The target is riboflavin biosynthesis protein, or possibly one domain of it.

Target sequence: MLIVDRLEPVPDRLRRAVISIGNFDGVHLGHVALLDRLIRMARRLDAPAVALTFDPHPIALLRPDQAPPPLTWTGRKVELMRRAGADEVVVFKTGPWLLGLTAREFFDRVIREQFQAVGIVEGPTFGFGRDRAGTVETLDDWCAEAGLHFEIAPPADRDGRIVSSTRIRHALLDGKADEAAALLGRPHRLRGTVVRGAGRGRAIGVPTANLGGIDTLIPADGVYAGVSFLDDGEGPIPSAVHIGPNATFGAEIRTVEVHLLDFEADLYGRGLELDVLARLRPTETFAGLEPLLAQMRIDVSRAREVIASAAAQGRPAD

Starting binder sequence: MSYLDRILSDERFREHRRQTEEVWEEVERLAEEGPEIDKEALKEIRNSIQDDDTLDQFLDYLRNRR

Predicted structure:
């Protein structure tokens, strides 16, 4: 990936590109469809296909503690877009150098001078420049004047509705991880570092890895089927995942506890990535240890079934 | 008929743009009704809201600040 924090020419390999500008959060099926149009135009013009995205989120500039977590961390977003066929992904560092540009300045200095773009592909609601004065109508006019190719990509549909990050976020927050995966084209992924938890899982004979430092949207509370990948490349490892409030730290602190099935190792301090496949049930309270353990055995059995079914369907692993 | 007129006459494009315009109207209304700092903030970051996903997230921020 290339990080850009000022108005200077990009490397020669990225000049005279066909570009598409967006936040691309999630790299969902709608984004993949847009990228496919970008790539097709780039091939017709014998030019590189370059996606332009942004980091950090605009709300993070105002309220860093209130910015919503993304669906994908930046490195994964870049990787997923390259897997979709983009020749390069440019990450604009969000800041005054960018936010101060008028629509005309953005077109002249970024699109024409910095990238020397030969084509642009955008969605019908794209807006740019100070006060969002730039529109697809503005782009059509200015591209025609400058001799740039311009295409508008239709929105992607699933089940009669537009695929969007908002729809995916709602599905995840309703615990519908399988519906979110259908819109993403892959399971929603969390990442973190294994930290010490309250120790309750080991005390009752069910070892778990407690994930800290999660930087993407955590799905609704519940018990999920999942697949884990360790930072040494080990995986996929079938997993049962408990997302819930941390009783030790109060209800405002969420925990993600991962039970790696048929797997024993000291994982403290290790990096772990987790694909969240489907919610098996919401969280419950139990009258004692025996009902809890009985339910956990059911959860593990059900997780194995869901994971086996997903593997048989050839769902892509990372 | 111009290229843009032909493309934007498609019902999928029209409906998508109409929905986005409605979200923008609500964002602007909530910012106007809220504290002065939210009005000033929107002016500064408006051009960083370059797609529907970011717009929806800003709408949620404005709704939940109250």
């Amino acid at each position: 990936m290339l990080i850009v924090d000022r108005l200077e020419p990009v490397p020669d390999r990225l000049r005279r590109a066909v570009i598409s500008i967006g936040n691309f959060d999630g790299v969902h099926l709608g984004h993949v469809a847009l990228l496919d149009r970008l790539i097709r135009m780039a091939r017709r013009l014998d030019a590189p296909a370059v996606a332009l995205t942004f980091d950090p989120h605009p709300i993070a500039l105002l309220r860093p503690d209130q910015a919503p977590p993304p669906l994908t961390w930046t490195g994964r977003k870049v990787e997923l877009m390259r897997r979709a066929g983009a020749d390069e992904v440019v990450v604009f560092k969000t800041g005054p150098w960018l936010l101060g540009l008028t629509a005309r300045e953005f077109f002249d200095r970024v699109i024409r001078e910095q990238f020397q773009a030969v084509g642009i592909v955008e969605g019908p609601t794209f807006g740019f420049g100070r006060d969002r004065a730039g529109t697809v109508e503005t782009l059509d006019d200015w591209c025609a004047e400058a001799g740039l190719h311009f295409e508008i990509a239709p929105p992607a549909d699933r089940d009669g509705r537009i695929v969007s990050s908002t729809r995916i976020r709602h599905a995840l927050l309703d615990g519908k991880a399988d519906e979110a995966a259908a819109l993403l084209g892959r399971p929603h992924r969390l990442r973190g570092t294994v930290v010490r938890g309250a120790g309750r899982g080991r005390a009752i004979g069910v070892p778990t890895a407690n994930l800290g430092g999660i930087d993407t949207l955590i799905p609704a509370d519940g018990v999920y089927a999942g697949v884990s990948f360790l930072d040494d490349g080990e995986g996929p490892i079938p997993s049962a995942v408990h997302i819930g409030p941390n009783a030790t730290f109060g209800a405002e602190i969420r925990t993600v506890e991962v039970h790696l099935l048929d797997f024993e190792a000291d994982l403290y301090g290790r990096g772990l990535e987790l694909d969240v496949l489907a919610r098996l049930r919401p969280t419950e309270t139990f009258a004692g240890l025996e009902p809890l353990l009985a339910q956990m055995r059911i959860d593990v059995s059900r997780a194995r079934e869901v994971i086996a079914s997903a593997a048989a369907q050839g769902r892509p692993a990372d | 008929m111009s290229y843009l007129d032909r493309i934007l006459s498609d019902e999928r494009f029209r409906e998508h743009r109409r929905q986005t315009e409605e979200v923008w109207e609500e964002v602007e209304r909530l910012a106007e009704e809220g504290p002065e700092i939210d009005k000033e903030a929107l002016k500064e970051i408006r051009n960083s809201i370059q797609d529907d996903d970011t717009l929806d997230q800003f709408l949620d921020y404005l709704r939940n600040r109250r």

All structures and binding outcomes here are computational predictions, and none has been measured.

The first candidate has histidine in place of the binder's Asp53, tryptophan in place of Thr54 and threonine in place of Asp56, all in helix 4. The originals touch target Ser165, Pro58 and Thr166, respectively. The combination is predicted to be neutral, so the starting design remains the template. Trp54 reaches target Phe54 and His57, but His53 loses the hydrogen bonds to target Ser165, and the gains and losses may cancel.

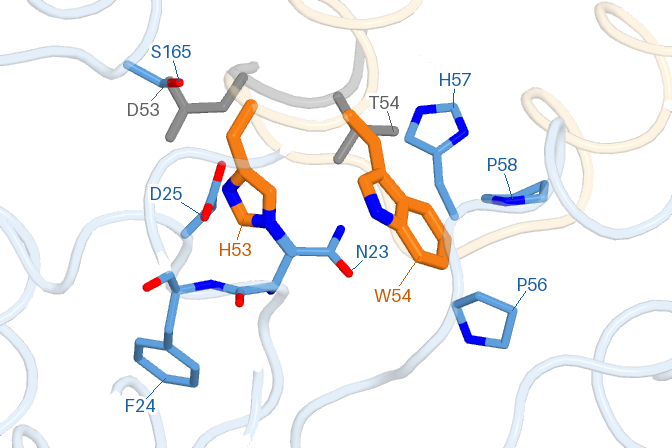
Histidine in place of Asp53 and tryptophan in place of Thr54 near target Asn23, His57 and Ser165, with old side chains gray, new ones orange and target residues blue. Dashes in these pictures mark polar contacts in a single prediction; the discussion ignores those that don't recur across predictions.

Next come tryptophan in place of loop residue Ile49, whose backbone bonds to target Arg132, and tyrosine in place of Gln57, which hydrogen-bonds to target His57. Binding is predicted to weaken. Trp49 lies among target Ile21, Phe54, Phe106 and Phe128, but both hydrogen bonds disappear, and the added hydrophobic contact apparently does not compensate.

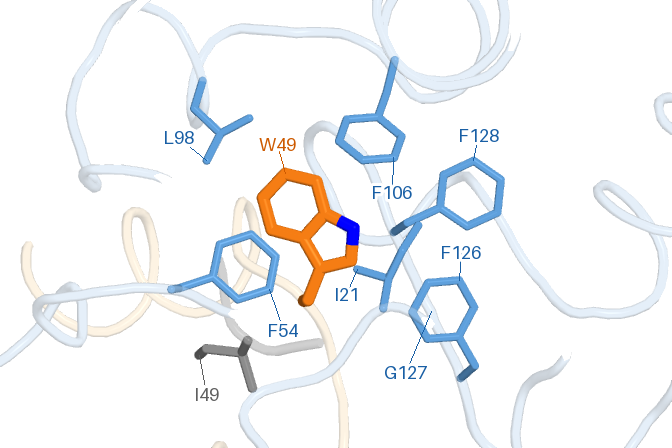
Tryptophan in place of Ile49, with target Ile21, Phe54, Phe106 and Phe128.

Another candidate has lysine in place of Arg17, alanine in place of Asp51 and methionine in place of Gln57. The originals bond to target Pro124 and Glu137, to Asn23, and to His57, respectively. This set is predicted to be strongly deleterious. The binder cannot be placed reliably, so any role for the altered polar contacts is conjecture.

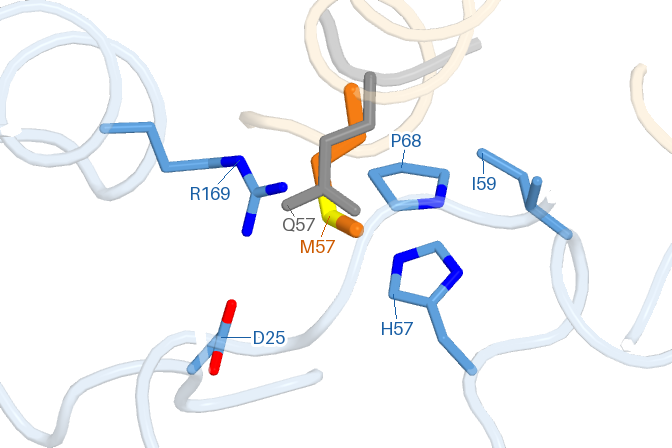
Methionine in place of Gln57, with target Asp25, His57 and Arg169.

Leucine in place of Tyr3 and valine in place of Ile7 alter helix 1, where both originals touch target Ile152. With them comes glutamate in place of Phe58, which rests on target Ile59. The prediction is weaker binding. Val7 keeps its contact, but Leu3 loses the tyrosine's hydrogen bond and Glu58 leaves target Ile59, either of which could be costly.

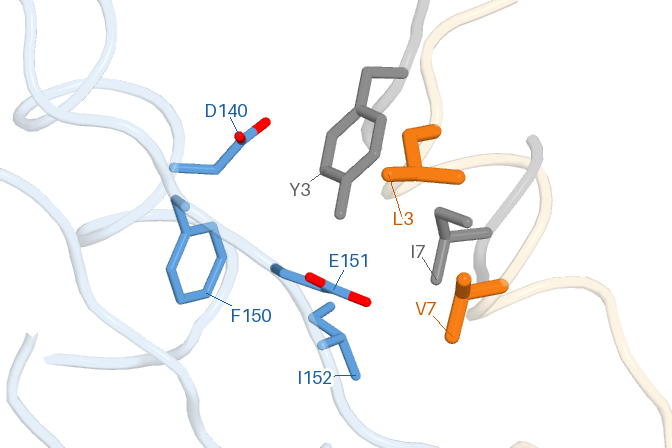
Leucine in place of Tyr3 and valine in place of Ile7, near target Glu151 and Ile152.

The following candidate has tyrosine in place of Phe13, phenylalanine in place of Ala41 and aspartate in place of Asn47. The originals meet the target around Pro124 and Pro154, at Leu62, and at Leu99 and Arg130, respectively. These replacements are predicted to be deleterious. Tyr13 loses target Pro124, and Asp47 brings negative charge close to target Asp131, a repulsion that may outweigh Phe41's wider contact.

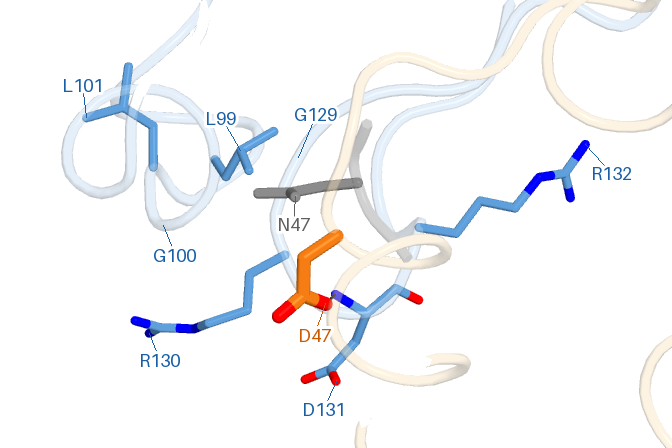
Aspartate in place of Asn47, with target Leu99, Arg130 and Asp131.

Lysine in place of Arg46, which lies against target Asp131 and Arg132, is paired with glutamate in place of Gln57, the partner of target His57. The pair is predicted to strengthen binding, and this candidate becomes the template. Lys46 only grazes target Arg132. Glu57 keeps the His57 hydrogen bond and adds a salt bridge to target Arg169, which may help despite the nearby negative charge of target Asp25. Neither replacement is tested alone.

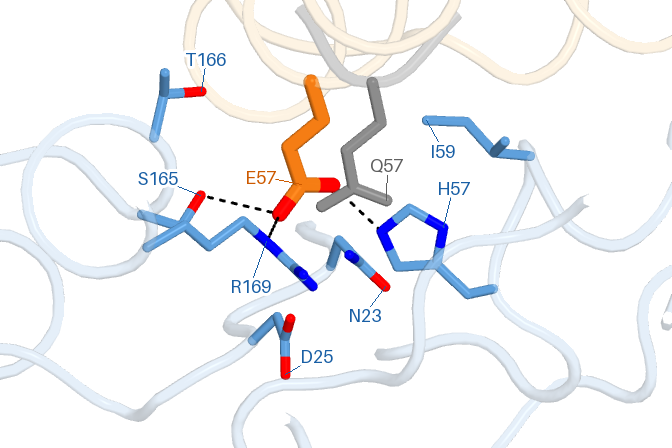
Glutamate in place of Gln57, with target Asp25, His57, Ser165 and Arg169.

Tyrosine in place of Ile49 comes next, with proline in place of Asp53. In the template, Ile49's backbone bonds to target Arg132, and Asp53 hydrogen-bonds to target His28, His31 and Ser165. Predicted binding weakens sharply, and no reliable arrangement of the complex emerges. Proline cannot reproduce the aspartate's bonds and may distort helix 4, making it a plausible cause.

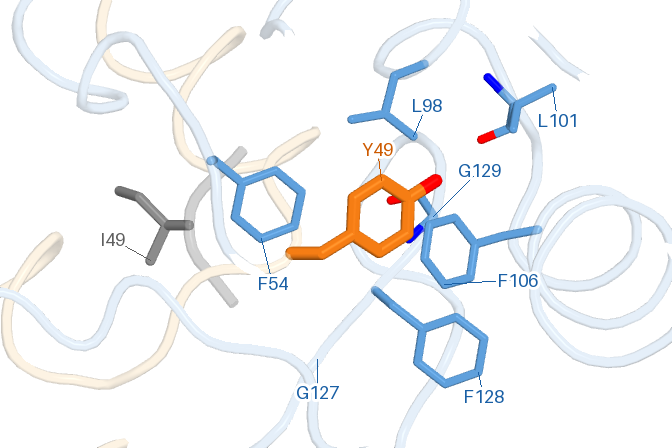
Tyrosine in place of Ile49, overlaid on the template's pose near target Phe54, Leu98, Phe106 and Phe128.

The next candidate has valine in place of Phe13, which covers target Ile152, Pro154 and Pro155, and leucine in place of Glu44, which touches target Leu99. The replacements are predicted to be beneficial, and both enter the template. Val13 meets target Pro124, while Leu44 contacts target Pro96 and Leu99. Leucine probably suits that nonpolar patch better than a carboxylate, and the smaller valine may let helix 2 settle differently.

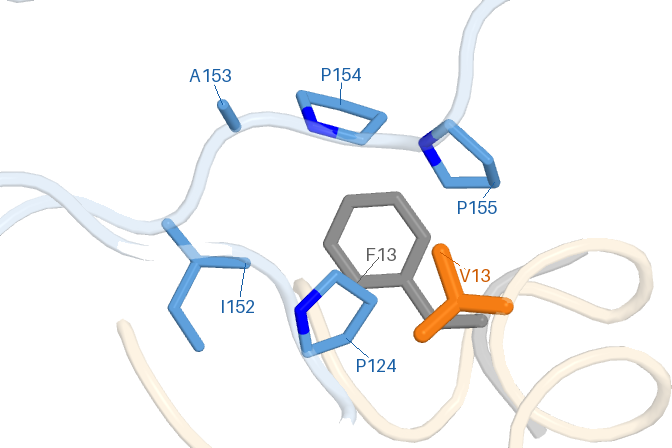
Valine in place of Phe13, with target Pro124, Ile152, Pro154 and Pro155.

Phenylalanine in place of Leu8 is combined with tyrosine in place of Ile49 and asparagine in place of Gln50. Leu8 touches target Val136 and Glu137, Ile49 bonds to target Arg132, and Gln50 meets target Phe54, Phe126 and Gly127. The predicted effect is neutral, leaving the template unchanged. Tyr49 joins the target's aromatic cluster, and Asn50 keeps the backbone bond to target Gly127. Tyrosine can evidently fit here, which points further toward proline in the earlier pairing.

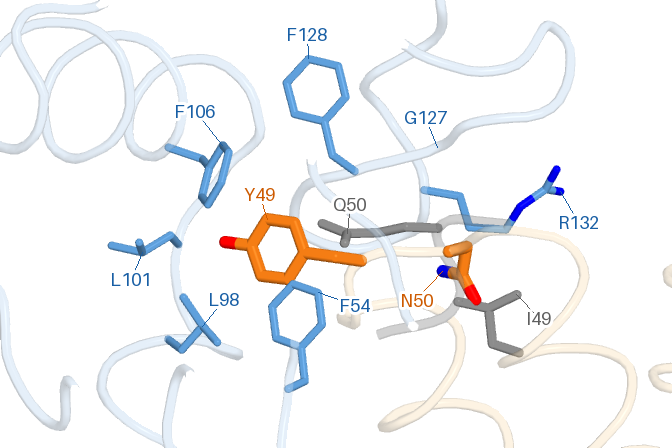
Asparagine in place of Gln50 and tyrosine in place of Ile49, with target Phe54, Phe106, Gly127 and Phe128.

Histidine in place of Leu8, beside target Val136 and Glu137, now accompanies tyrosine in place of Lys46, which brushes target Arg132. This candidate is predicted to bind much more weakly. His8 hydrogen-bonds to target Glu137, and Tyr46 lies against target Arg132, from which binder Trp24 withdraws. Position 8 may prefer a nonpolar side chain, though the contacts do not explain so large a loss.

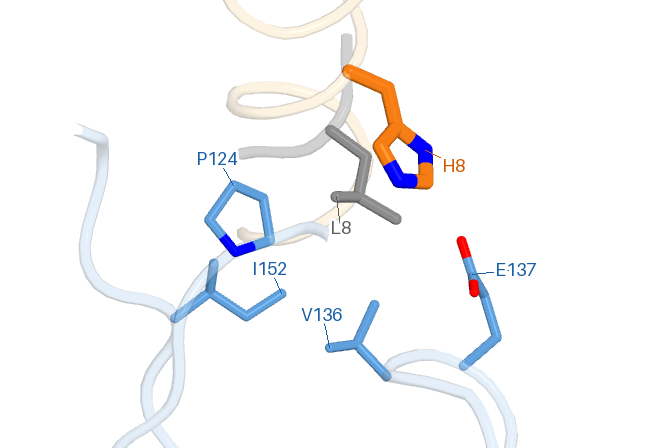
Histidine in place of Leu8, with target Val136, Glu137 and Ile152.

A further candidate has asparagine in place of Leu8, asparagine in place of Asp52 and serine in place of Asp53. The originals contact target Val136 and Glu137; Thr125; and His28, His31 and Ser165, respectively. The set is predicted to be strongly deleterious. Asn52 keeps its hydrogen bond, but Asn8 and Ser53 hardly reach the target. Lost nonpolar contact and the loss of Asp53's network may both contribute.

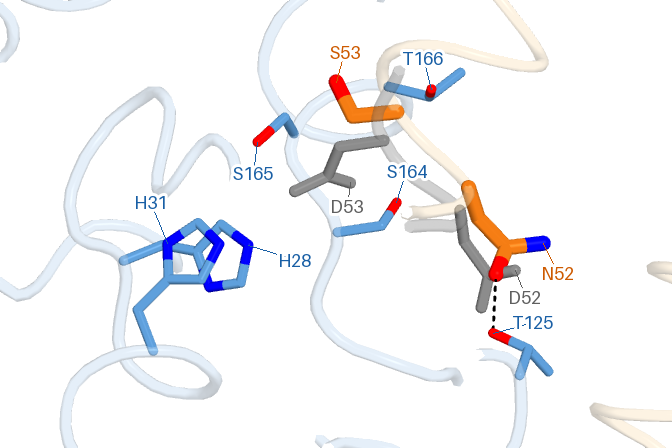
Serine in place of Asp53 and asparagine in place of Asp52, with target His28, His31, Thr125 and Ser165.

Methionine in place of Ala41, next to target Leu62, is tried with glutamine in place of Glu57, which bonds to target His57 and Arg169. Predicted binding is essentially unchanged, and the template stays. Met41 still touches target Leu62. Gln57 keeps the His57 bond while shedding both the salt bridge and the repulsion from target Asp25, suggesting that the charge itself is not essential.

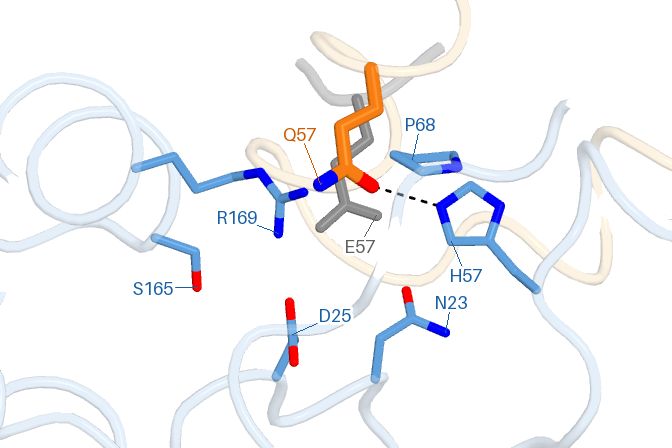
Glutamine in place of Glu57, with target Asp25, His57, Pro68 and Arg169.

Then come glutamate in place of Asn47, which bonds to the backbone of target Leu99 and Asp131, and serine in place of Glu57, the partner of target His57 and Arg169. Together they are predicted to weaken binding. Glu47, like aspartate before it, sits near the like charge of target Asp131, and Ser57 seems too short to keep the glutamate's bonds.

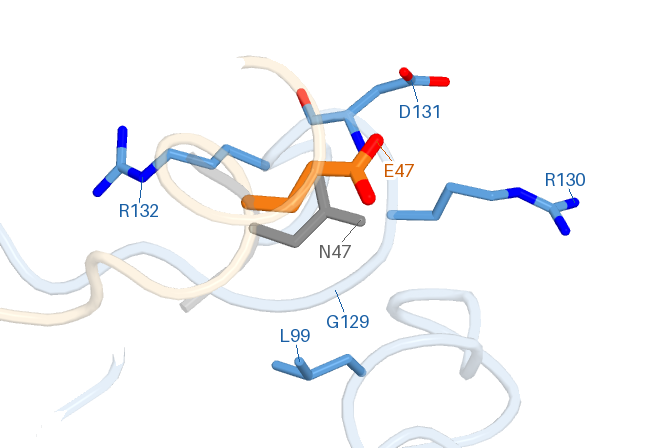
Glutamate in place of Asn47, with target Leu99, Arg130 and Asp131.

The next candidate has valine in place of Ile7, threonine in place of Val23 and serine in place of Asp52. Ile7 touches target Ile152, Val23 makes no consistent target contact, and Asp52 hydrogen-bonds to target Thr125. The combination is predicted to be beneficial and becomes the template. Val7 keeps its contact, Thr23 stays off the interface, and Ser52 bonds to target Thr125 through its backbone. A new salt bridge from binder Glu21 to target Arg132 may contribute, but the source of the gain is unclear.

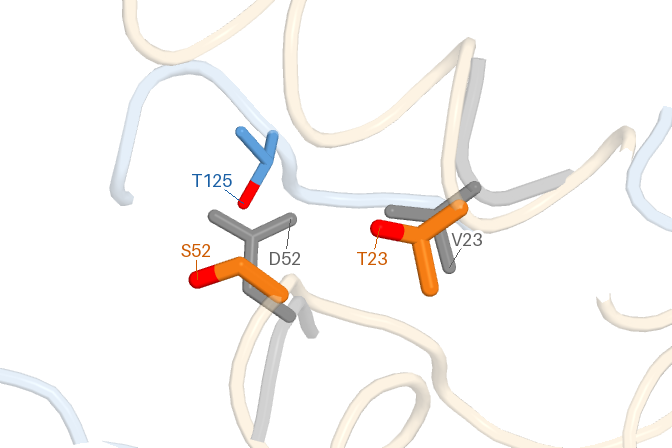
Serine in place of Asp52 and threonine in place of Val23, with target Thr125.

Glutamine in place of Glu21, which pairs with target Arg132, comes with arginine in place of Gln50, which touches target Gly127 and Arg132. The pair is predicted to be neutral and is not carried forward. Arg50 adds hydrogen bonds to the backbone of target Phe128 and Gly129, perhaps offsetting Gln21's exchange of a salt bridge for a hydrogen bond.

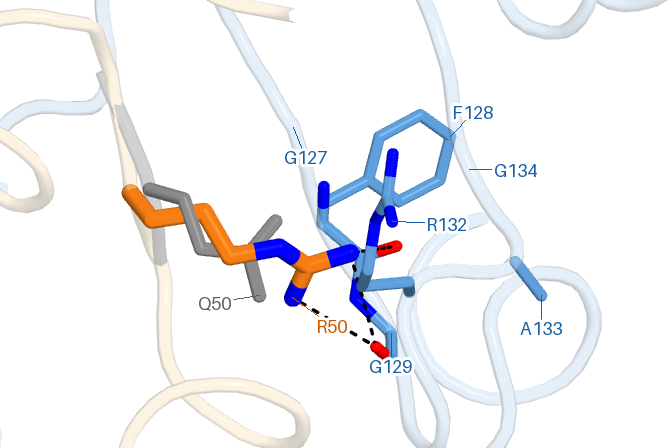
Arginine in place of Gln50, with target Gly127, Phe128, Gly129 and Arg132.

Tyrosine in place of Arg17, which bonds to target Pro124 and Glu137, is combined with tryptophan in place of Tyr61, which touches target Ile59 and Pro68 and bonds to Arg63. The predicted effect is deleterious. Tyr17 still rests on target Pro124 but loses both polar links, while Trp61 trades the Arg63 bond for one to the backbone of target Gln66. The missing salt bridge to target Glu137 is a likely cost.

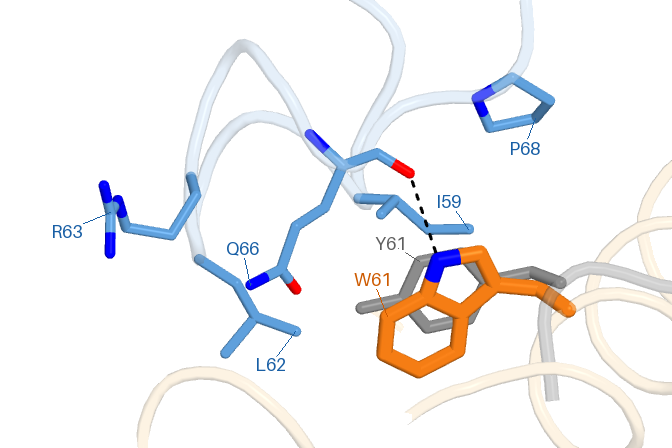
Tryptophan in place of Tyr61, with target Ile59, Leu62, Arg63 and Gln66.

The best design is the template carrying Val7, Val13, Thr23, Leu44, Lys46, Ser52 and Glu57. It is predicted to bind far more strongly than the starting design, with a confidently modelled interface.

Final binder sequence: MSYLDRVLSDERVREHRRQTEETWEEVERLAEEGPEIDKEALKLIKNSIQDSDTLDEFLDYLRNRR

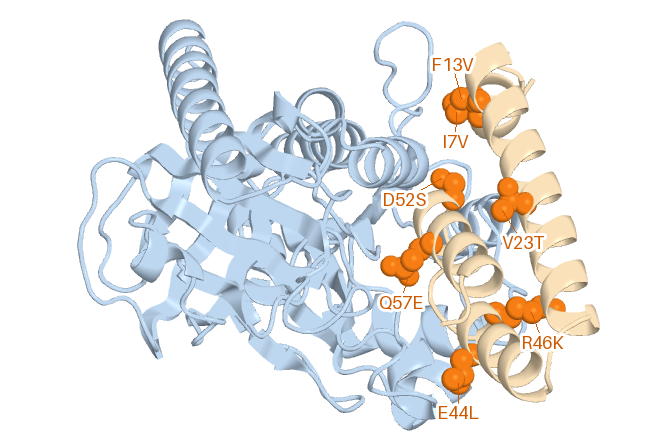
The whole final complex, with the target pale blue, the binder pale orange and side chains that differ from the start as orange spheres.

The predictions favor a binder that combines nonpolar contact with well-placed polar anchors, although every replacement is judged in company with others. On helices 1 and 2, they favor Tyr3 and an aliphatic residue at position 7 against target Ile152, a nonpolar residue at 8, valine at 13, and Arg17 linking target Pro124 and Glu137. Binder Leu44, Ile45, Phe58 and Tyr61 cover the target's hydrophobic Pro58, Ile59 and Leu62. Ile49 suffices for the target's aromatic cluster, where larger side chains bring no predicted gain, and position 50 tolerates varied polar residues while its backbone holds target Gly127. On helix 4, the favored residues are serine at 52, aspartate at 53 for target His28, His31 and Ser165, and glutamate or glutamine at 57 for target His57.

The predictions argue against acidic residues at binder position 47 near target Asp131, polar residues at 8, proline or serine at 53, replacing Arg17, and side chains at 57 that give up the hydrogen bond to target His57.